The target is the molybdopterin synthase sulfur carrier subunit from Actinomycetes: MITVRYFAGARDAAGTETETVDTGTLGTLTEQIVAAHPTLADVLPRCSVLADGIRVHDPATPLSPGSTVDVLPPFAGG

The starting antibody Fv is: VH: QITLKESGPTLVKPTQTLTLTCTVSGFSLTSSDVNWIRQPPGKALEWLGVILGSGRTRYNAAFMSRLTITKDNSKNQVVLTMNNMDPVDTATYYCARNNFPTDGEDDYYWGQGTLVTVSS VL: DIQMTQSPSSLSASVGDRVTITCKASQDIPGVLAWYQQKPGKAPKLLIIDASSRRTGVPDRFSGSGYGTDFTFTISSLQPEDIATYFCQQGLDYPFTFGQGTKLEIK

The predicted pose of the binder on its target:
Amino acid sequence: MITVRYFAGARDAAGTETETVDTGTLGTLTEQIVAAHPTLADVLPRCSVLADGIRVHDPATPLSPGSTVDVLPPFAGG
Amino acid sequence: QITLKESGPTLVKPTQTLTLTCTVSGFSLTSSDVNWIRQPPGKALEWLGVILGSGRTRYNAAFMSRLTITKDNSKNQVVLTMNNMDPVDTATYYCARNNFPTDGEDDYYWGQGTLVTVSS
Amino acid sequence: DIQMTQSPSSLSASVGDRVTITCKASQDIPGVLAWYQQKPGKAPKLLIIDASSRRTGVPDRFSGSGYGTDFTFTISSLQPEDIATYFCQQGLDYPFTFGQGTKLEIK
Repeated sequence: MITVRYFAGARDAAGTETETVDTGTLGTLTEQIVAAHPTLADVLPRCSVLADGIRVHDPATPLSPGSTVDVLPPFAGG
Repeated sequence: QITLKESGPTLVKPTQTLTLTCTVSGFSLTSSDVNWIRQPPGKALEWLGVILGSGRTRYNAAFMSRLTITKDNSKNQVVLTMNNMDPVDTATYYCARNNFPTDGEDDYYWGQGTLVTVSS
Repeated sequence: DIQMTQSPSSLSASVGDRVTITCKASQDIPGVLAWYQQKPGKAPKLLIIDASSRRTGVPDRFSGSGYGTDFTFTISSLQPEDIATYFCQQGLDYPFTFGQGTKLEIK
């Protein structure tokens, strides 16, 4: 299980502060959260994604069970 | 190339309404967020608010009773309206686009700023 | 709101010195911290995002570190052109907040 946390404009687009997803990579996580929150499709390309505080880019990046993924607008430093 | 430029009055009397326009170029307002930030002389930057690509807005609670941000996507303009100006609102006002992880290597994009003085 | 406290508020150093500025967040912000350089009469220039990631075109002498609440910005060898005010900013949540700034001068 991966915990996803949304901040700032990403929280507004997702309509929630947190959720859990069952995924193995950044790419599959991205697909799942956009499917659940279609408004994220327009916002997510402008967001930074942090896996356990470390910025991740590659859709193939594996996400360990119990990880936290933070989704936030880049103006905010990250 | 991406640019933002603030325009509007440089002198406003107390109680008057300030209207500033941020004119953007090189990107679409429908897919980008634009923030307003101000800096009183010799003081820290203060984030005022943002208008999202979708048109939704968020405001700093300290200003939200008198602050409105709107935009016209076809004119590439974002407009700040701040009611009931006071001498303490004297500051340089900036508009700025959020940085994107997938953009090129350019710094994220602040306008040059415009000084607004509030005095009798 | 997340408060950002910078120290020192001003600093005087010689060319070639190592300069260190700290920033402390009032709550955990993982690594979501940016550093800006601002010269008089100019808009802030973003130097570092995610606490440690230099933006393109930023010289290697500028670096940042930290995670959680305590962050450090370092200029490894001060140059004359580095005279400016430096700010941290948390980017975790609204309202985005800035440190009060550190004015850096050359002795």

All structures and binding effects here are predictions from computer models, not measurements.

Our first trial pairs L:G91I with L:D93F (H: and L: mark the antibody's heavy and light chains, target residues have no prefix, and each chain is numbered sequentially). Predicted affinity decreases. L:Gly91 has no stable partner, but L:Asp93 lies against Phe7, hydrogen-bonds to the Ala8 backbone and forms a salt bridge with Arg11. A phenylalanine side chain can make neither polar interaction, which may explain the drop, though the variant cannot be placed reliably. The start remains the reference, the best design so far, on which each trial builds.

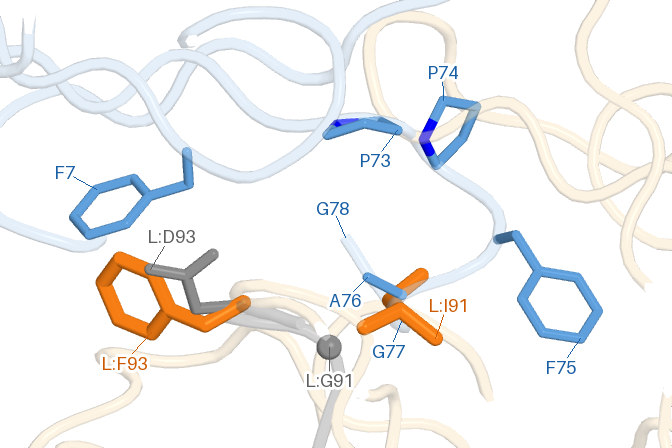
L:D93F and L:G91I are overlaid on the reference pose near Phe7 and Pro73 to Gly78, with old side chains gray, new ones orange and target residues blue. The close-ups each come from a single predicted structure, whose polar contacts are dashed; the description keeps to bonds found in a majority of the models.

Next come L:D50Q and L:Q89I, which together score below the reference. L:Asp50 forms a salt bridge with Arg55, while L:Gln89 only grazes Phe75 and Ala76. Losing the charge is a plausible cost, but the new geometry is uncertain and either mutation could be responsible.

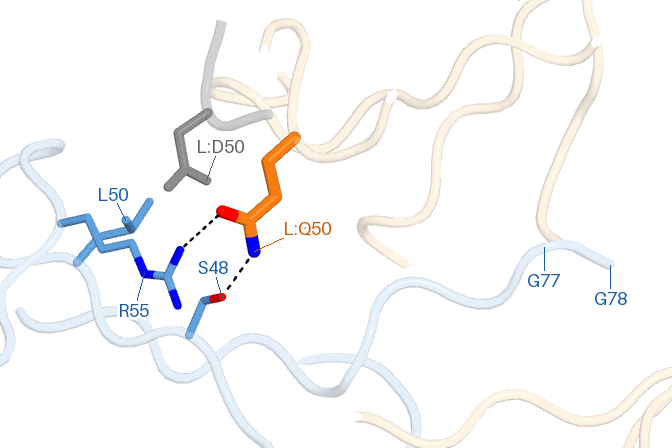
L:D50Q is shown with Ser48, Leu50 and Arg55.

The third trial, H:L52Q, is predicted to improve binding. Leucine at this CDR-H2 position makes no lasting contact, whereas glutamine hydrogen-bonds to Asp12. H:Arg56 also settles against Asp12, although L:Tyr94 stops packing against Gly9. An amide can donate a hydrogen bond to a carboxylate, so it probably suits this spot better than a hydrocarbon does. We carry H:Gln52 forward.

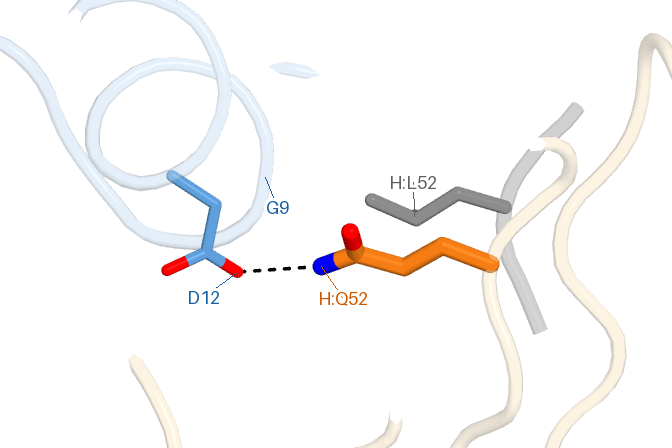
H:L52Q appears with Gly9 and Asp12.

Now we combine H:R56H, L:P30N and L:D93S, and predicted affinity decreases sharply. In the reference, H:Arg56 rests against Asp12, L:Pro30 brushes Leu50 and Asp70, and L:Asp93 pairs with Arg11. No dependable pose emerges, so we cannot divide the blame from this trial alone.

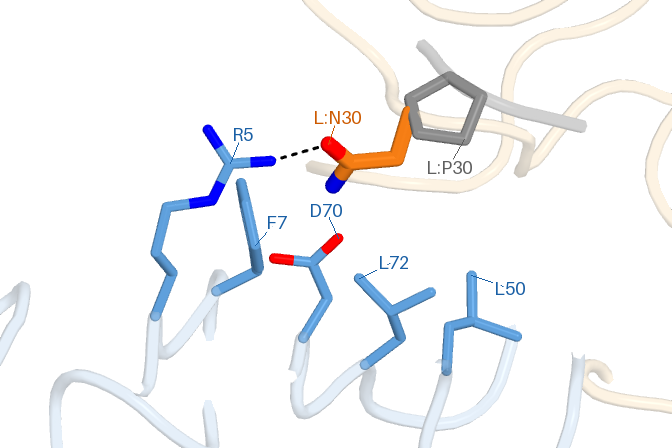
L:P30N is drawn with Phe7, Leu50, Asp70 and Leu72.

With H:N98D, in CDR-H3, predicted affinity is essentially unchanged. Aspartate keeps asparagine's contact with Pro74 and adds a salt bridge to Arg46, which H:Pro101 now touches too. The cost of stripping water from the charges may cancel their attraction. The reference keeps H:Asn98.

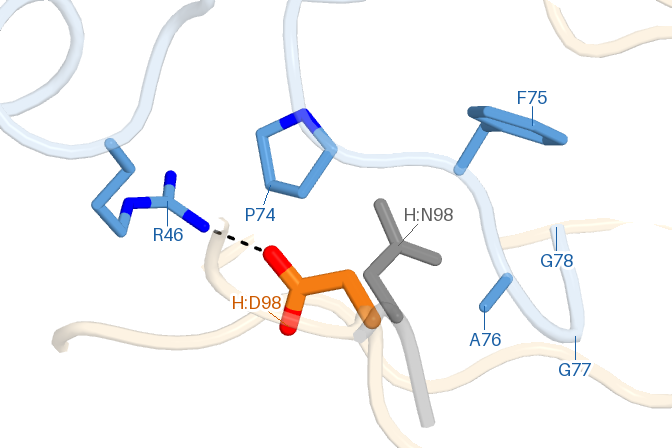
H:N98D is shown with Arg46 and Pro74 to Gly78.

Trial six brings L:Q89N and L:Y94I into CDR-L3 and underperforms badly in silico. L:Gln89 makes only glancing contacts, but L:Tyr94 sits against Ala8 and hydrogen-bonds to the Gly9 backbone. Isoleucine has neither tyrosine's ring nor its hydroxyl, a possible explanation, though we have two mutations and no trustworthy pose.

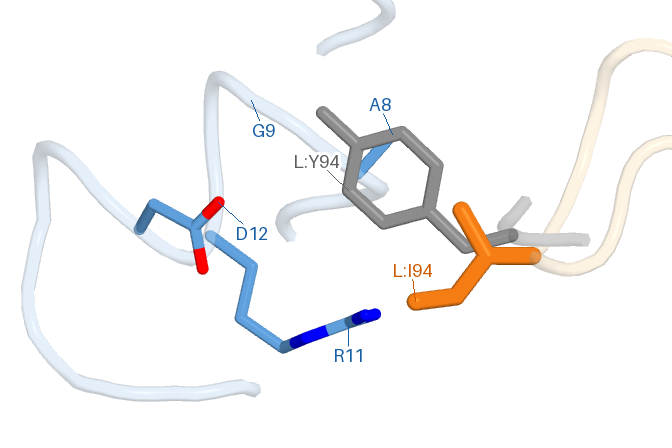
L:Y94I is overlaid on the reference pose beside Ala8, Gly9, Arg11 and Asp12.

What about L:D93S on its own? It scores far below the reference. The variant's contacts are uncertain, but here the effect belongs to a single mutation. Serine is shorter than aspartate and neutral, so it cannot keep the Arg11 salt bridge and may not reach the Ala8 backbone. This change could by itself account for the fourth trial's result.

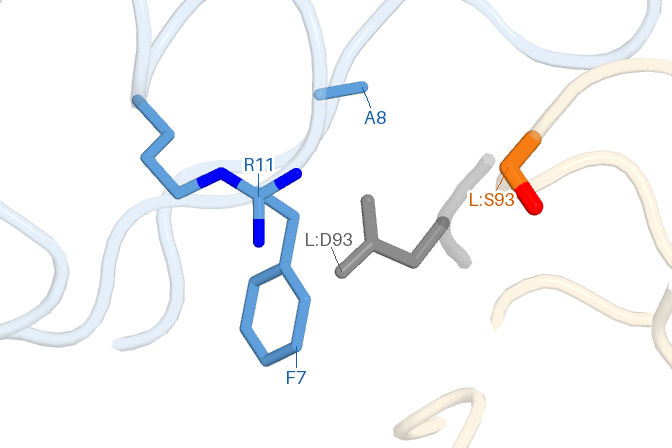
L:D93S appears with Phe7, Ala8 and Arg11.

The neighboring mutations L:G91T and L:L92W are predicted to diminish binding greatly. L:Gly91 skims Phe75, and L:Leu92 leans on Phe7. Both replacements add bulk, so crowding is a reasonable guess, although the model offers no firm arrangement to check it against.

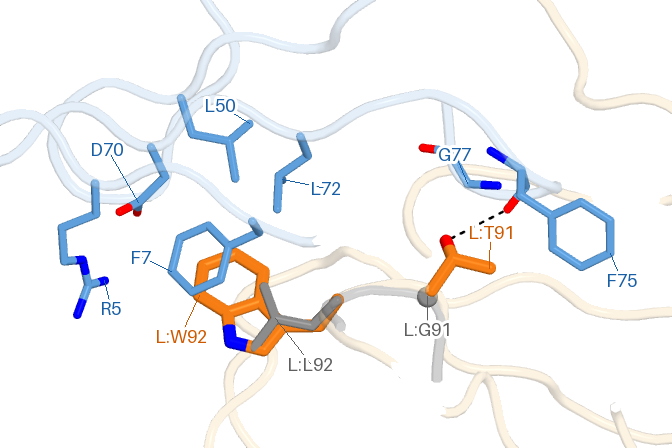
L:L92W and L:G91T are drawn with Phe7, Leu72 and Phe75.

On the heavy chain, we try H:R58K with H:N98I, and predicted affinity decreases steeply. H:Arg58 forms a salt bridge with Asp12, and H:Asn98 touches Pro74. Lysine keeps the charge but loses arginine's broad hydrogen-bonding group, while isoleucine replaces a polar amide with a branched hydrocarbon. With the pose unresolved, either could matter.

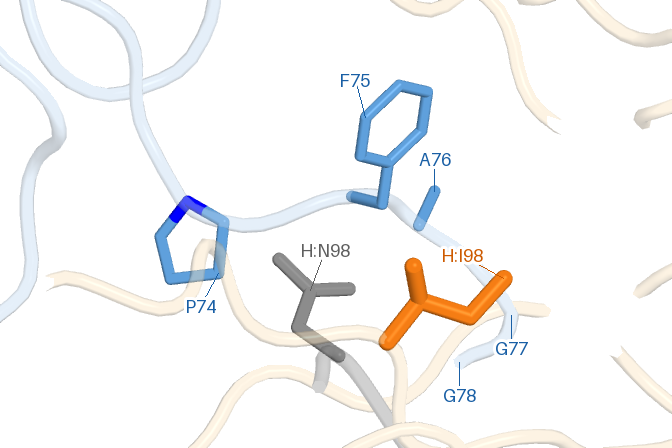
H:N98I is overlaid on the reference pose near Pro74 to Gly78.

Trial ten combines H:Q52Y, H:N99F and L:F96A and is predicted to impair binding. In the reference, H:Gln52 hydrogen-bonds to Asp12 and L:Phe96 meets Ala8. H:Asn99 touches Gly78 and shares a backbone hydrogen bond with Phe75. Giving up the glutamine or the light-chain ring could be costly, but the new contacts cannot be read with confidence.

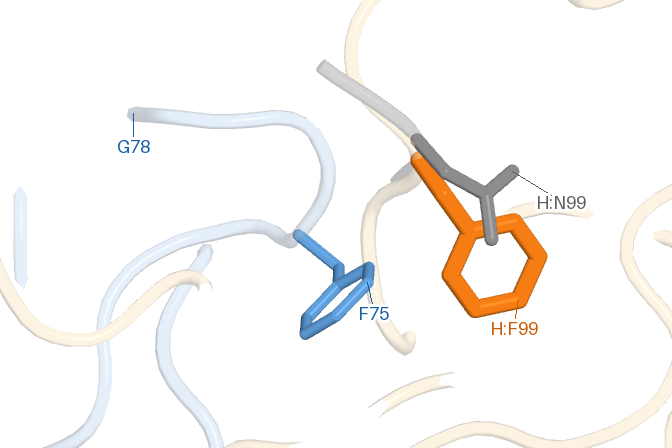
H:N99F is shown with Phe75 and Gly78.

Putting H:R58I together with L:D93K gives a variant that scores far below the reference. Both original residues form salt bridges, with Asp12 and Arg11 respectively. Isoleucine removes one charge and lysine reverses the other. Repulsion from Arg11 would make chemical sense, though there is no reliable pose to show it.

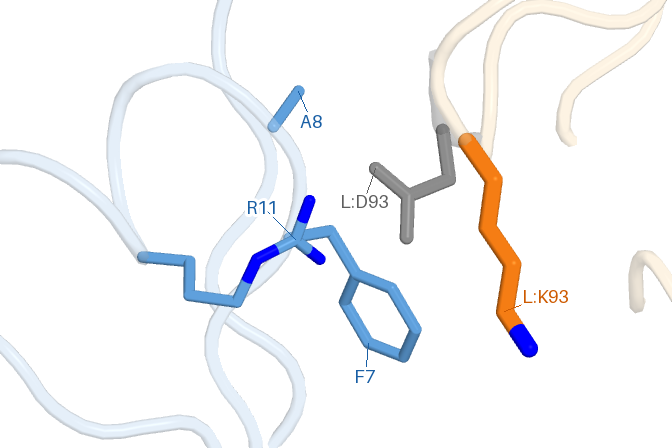
L:D93K is overlaid on the reference pose beside Phe7, Ala8 and Arg11.

We turn to H:Q52L, L:V32I and L:L92Y, a set that underperforms in silico by a wide margin. Returning to H:Leu52 gives up the side-chain hydrogen bond to Asp12. The other mutations enlarge L:Val32, which fits against Leu72 and Phe75, and L:Leu92, which meets Phe7. They may disturb that fit, but the variant's placement is unclear.

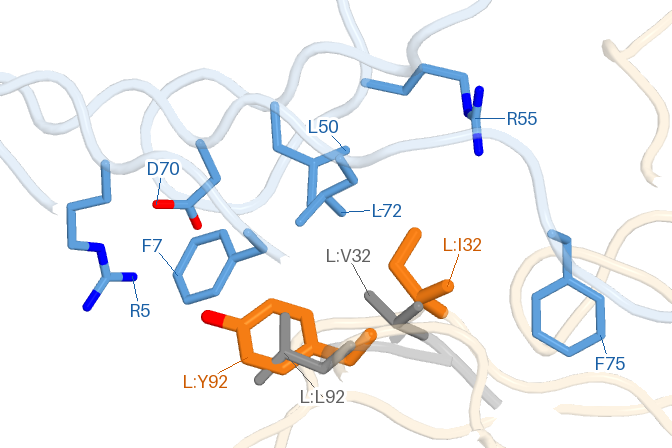
L:L92Y and L:V32I appear with Phe7, Leu72 and Phe75.

For H:R56Y, H:N99R and L:F96I, predicted affinity decreases. The pose shifts: H:Tyr56 does not keep arginine's contact with Asp12, and L:Ile96 meets Phe75 where phenylalanine meets Ala8. H:Arg99 retains the backbone bond to Phe75 but brings its positive charge close to Arg55.

Elsewhere, H:Asn98, L:Leu92 and L:Tyr94 gain contacts with Ala76, Leu72 and Phe75 respectively, while H:Gln52 loses Asp12, H:Trp110 loses Gly77 and L:Ala34 loses Phe75. The losses and the charge repulsion seem to outweigh the gains, and the reference stands.

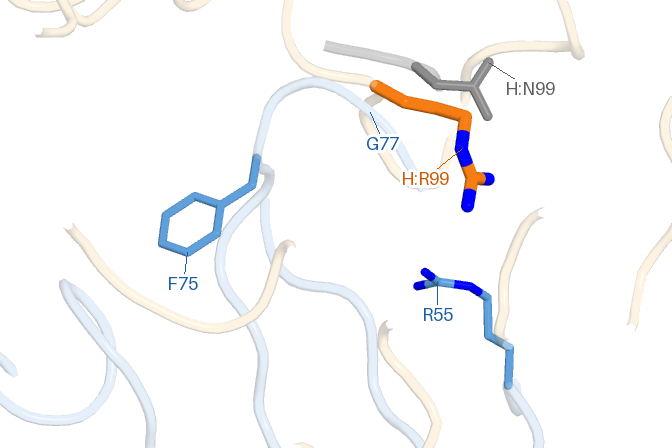
H:N99R is shown near Arg55, Phe75 and Gly77, with the reference binder overlaid on the new pose.

Trial fourteen pairs H:T102E with L:P30F and is predicted to boost binding greatly. Where L:Pro30 only brushes Leu50 and Asp70, phenylalanine packs against both, along with Phe7 and Leu72. A broad ring plausibly suits this largely hydrophobic patch. H:Thr102 has no consistent partner, whereas the longer, acidic glutamate lies against Arg46. L:Tyr94 also gains a hydrogen bond to Asp12, while the salt bridge between L:Asp50 and Arg55 disappears. We cannot credit either mutation separately, and both enter the reference.

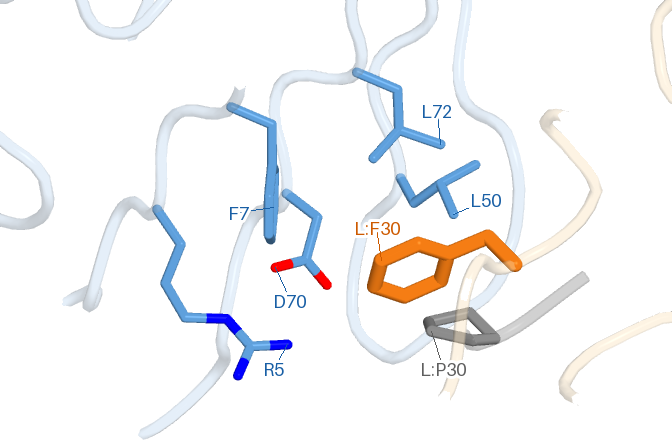
L:P30F is drawn with Phe7, Leu50, Asp70 and Leu72.

To that design we add H:N99F, H:F100Y and L:F96M, and the variant outperforms the reference in silico. H:Asn99 by now only grazes Pro74 and Phe75, whereas H:Phe99 makes the backbone hydrogen bond with Phe75. H:Tyr100 keeps the Arg46 contact and adds Pro74, and L:Met96 stays on Ala76 but leaves Ala8. Nearby, H:Asn98 gains Phe75 and L:Gln89 hydrogen-bonds to the Ala76 backbone, while L:Tyr94 loses its hydrogen bonds to Gly9 and Asp12.

A closer fit around the target's C-terminal tail may be the reason. Notice that H:N99F also appears in trial ten, with different partners and the opposite outcome, so the gain belongs to the combination. All three mutations are kept.

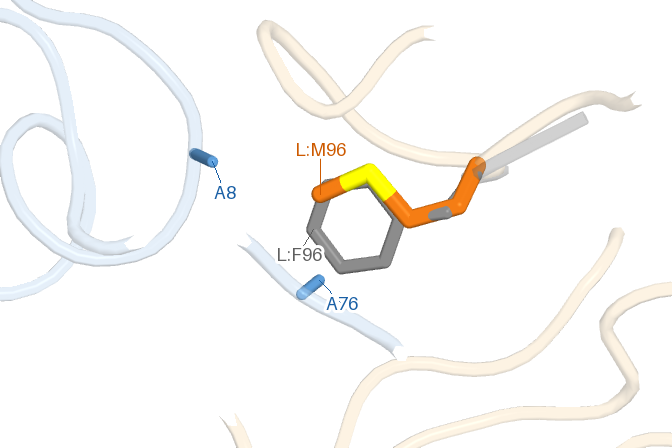
L:F96M appears with Ala8 and Ala76.

This is the best design of the series, and it scores far above the start, with a confidently modelled interface. It carries H:L52Q, H:N99F, H:F100Y, H:T102E, L:P30F and L:F96M: VH: QITLKESGPTLVKPTQTLTLTCTVSGFSLTSSDVNWIRQPPGKALEWLGVIQGSGRTRYNAAFMSRLTITKDNSKNQVVLTMNNMDPVDTATYYCARNFYPEDGEDDYYWGQGTLVTVSS VL: DIQMTQSPSSLSASVGDRVTITCKASQDIFGVLAWYQQKPGKAPKLLIIDASSRRTGVPDRFSGSGYGTDFTFTISSLQPEDIATYFCQQGLDYPMTFGQGTKLEIK

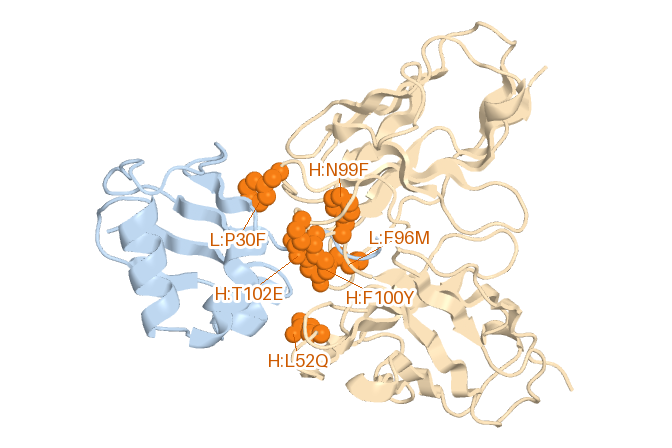
The whole final complex has the target in pale blue, the binder in pale orange and the side chains that differ from the start as orange spheres.

So what does this target want? Around Arg11 and Asp12, the predictions favor complementary polar groups: the acid of L:Asp93 for Arg11, and the amide of H:Gln52 with the positive H:Arg56 and H:Arg58 for Asp12. L:Asp93 and H:Gln52 have the clearest support, because single mutations isolate them. Over Phe7, Leu50 and Leu72, the models favor hydrophobic cover from the aromatic L:Phe30 and the smaller L:Val32 and L:Leu92, with L:Tyr94 beside Ala8. Arg46 is met by the ring of H:Tyr100 and, in the final model, a salt bridge from H:Glu102. The tail from Phe75 to Gly78 takes packing from H:Asn98 and L:Met96, and hydrogen bonds to its backbone from H:Phe99, L:Gln89 and the framework residues H:Trp110 and L:Tyr36.

The predictions argue most clearly against removing the charge of L:Asp93. More tentatively, since the mutations come in groups, they disfavor replacing H:Arg58 or L:Tyr94, adding bulk at L:Gly91 and L:Leu92, and placing a positive charge next to Arg55.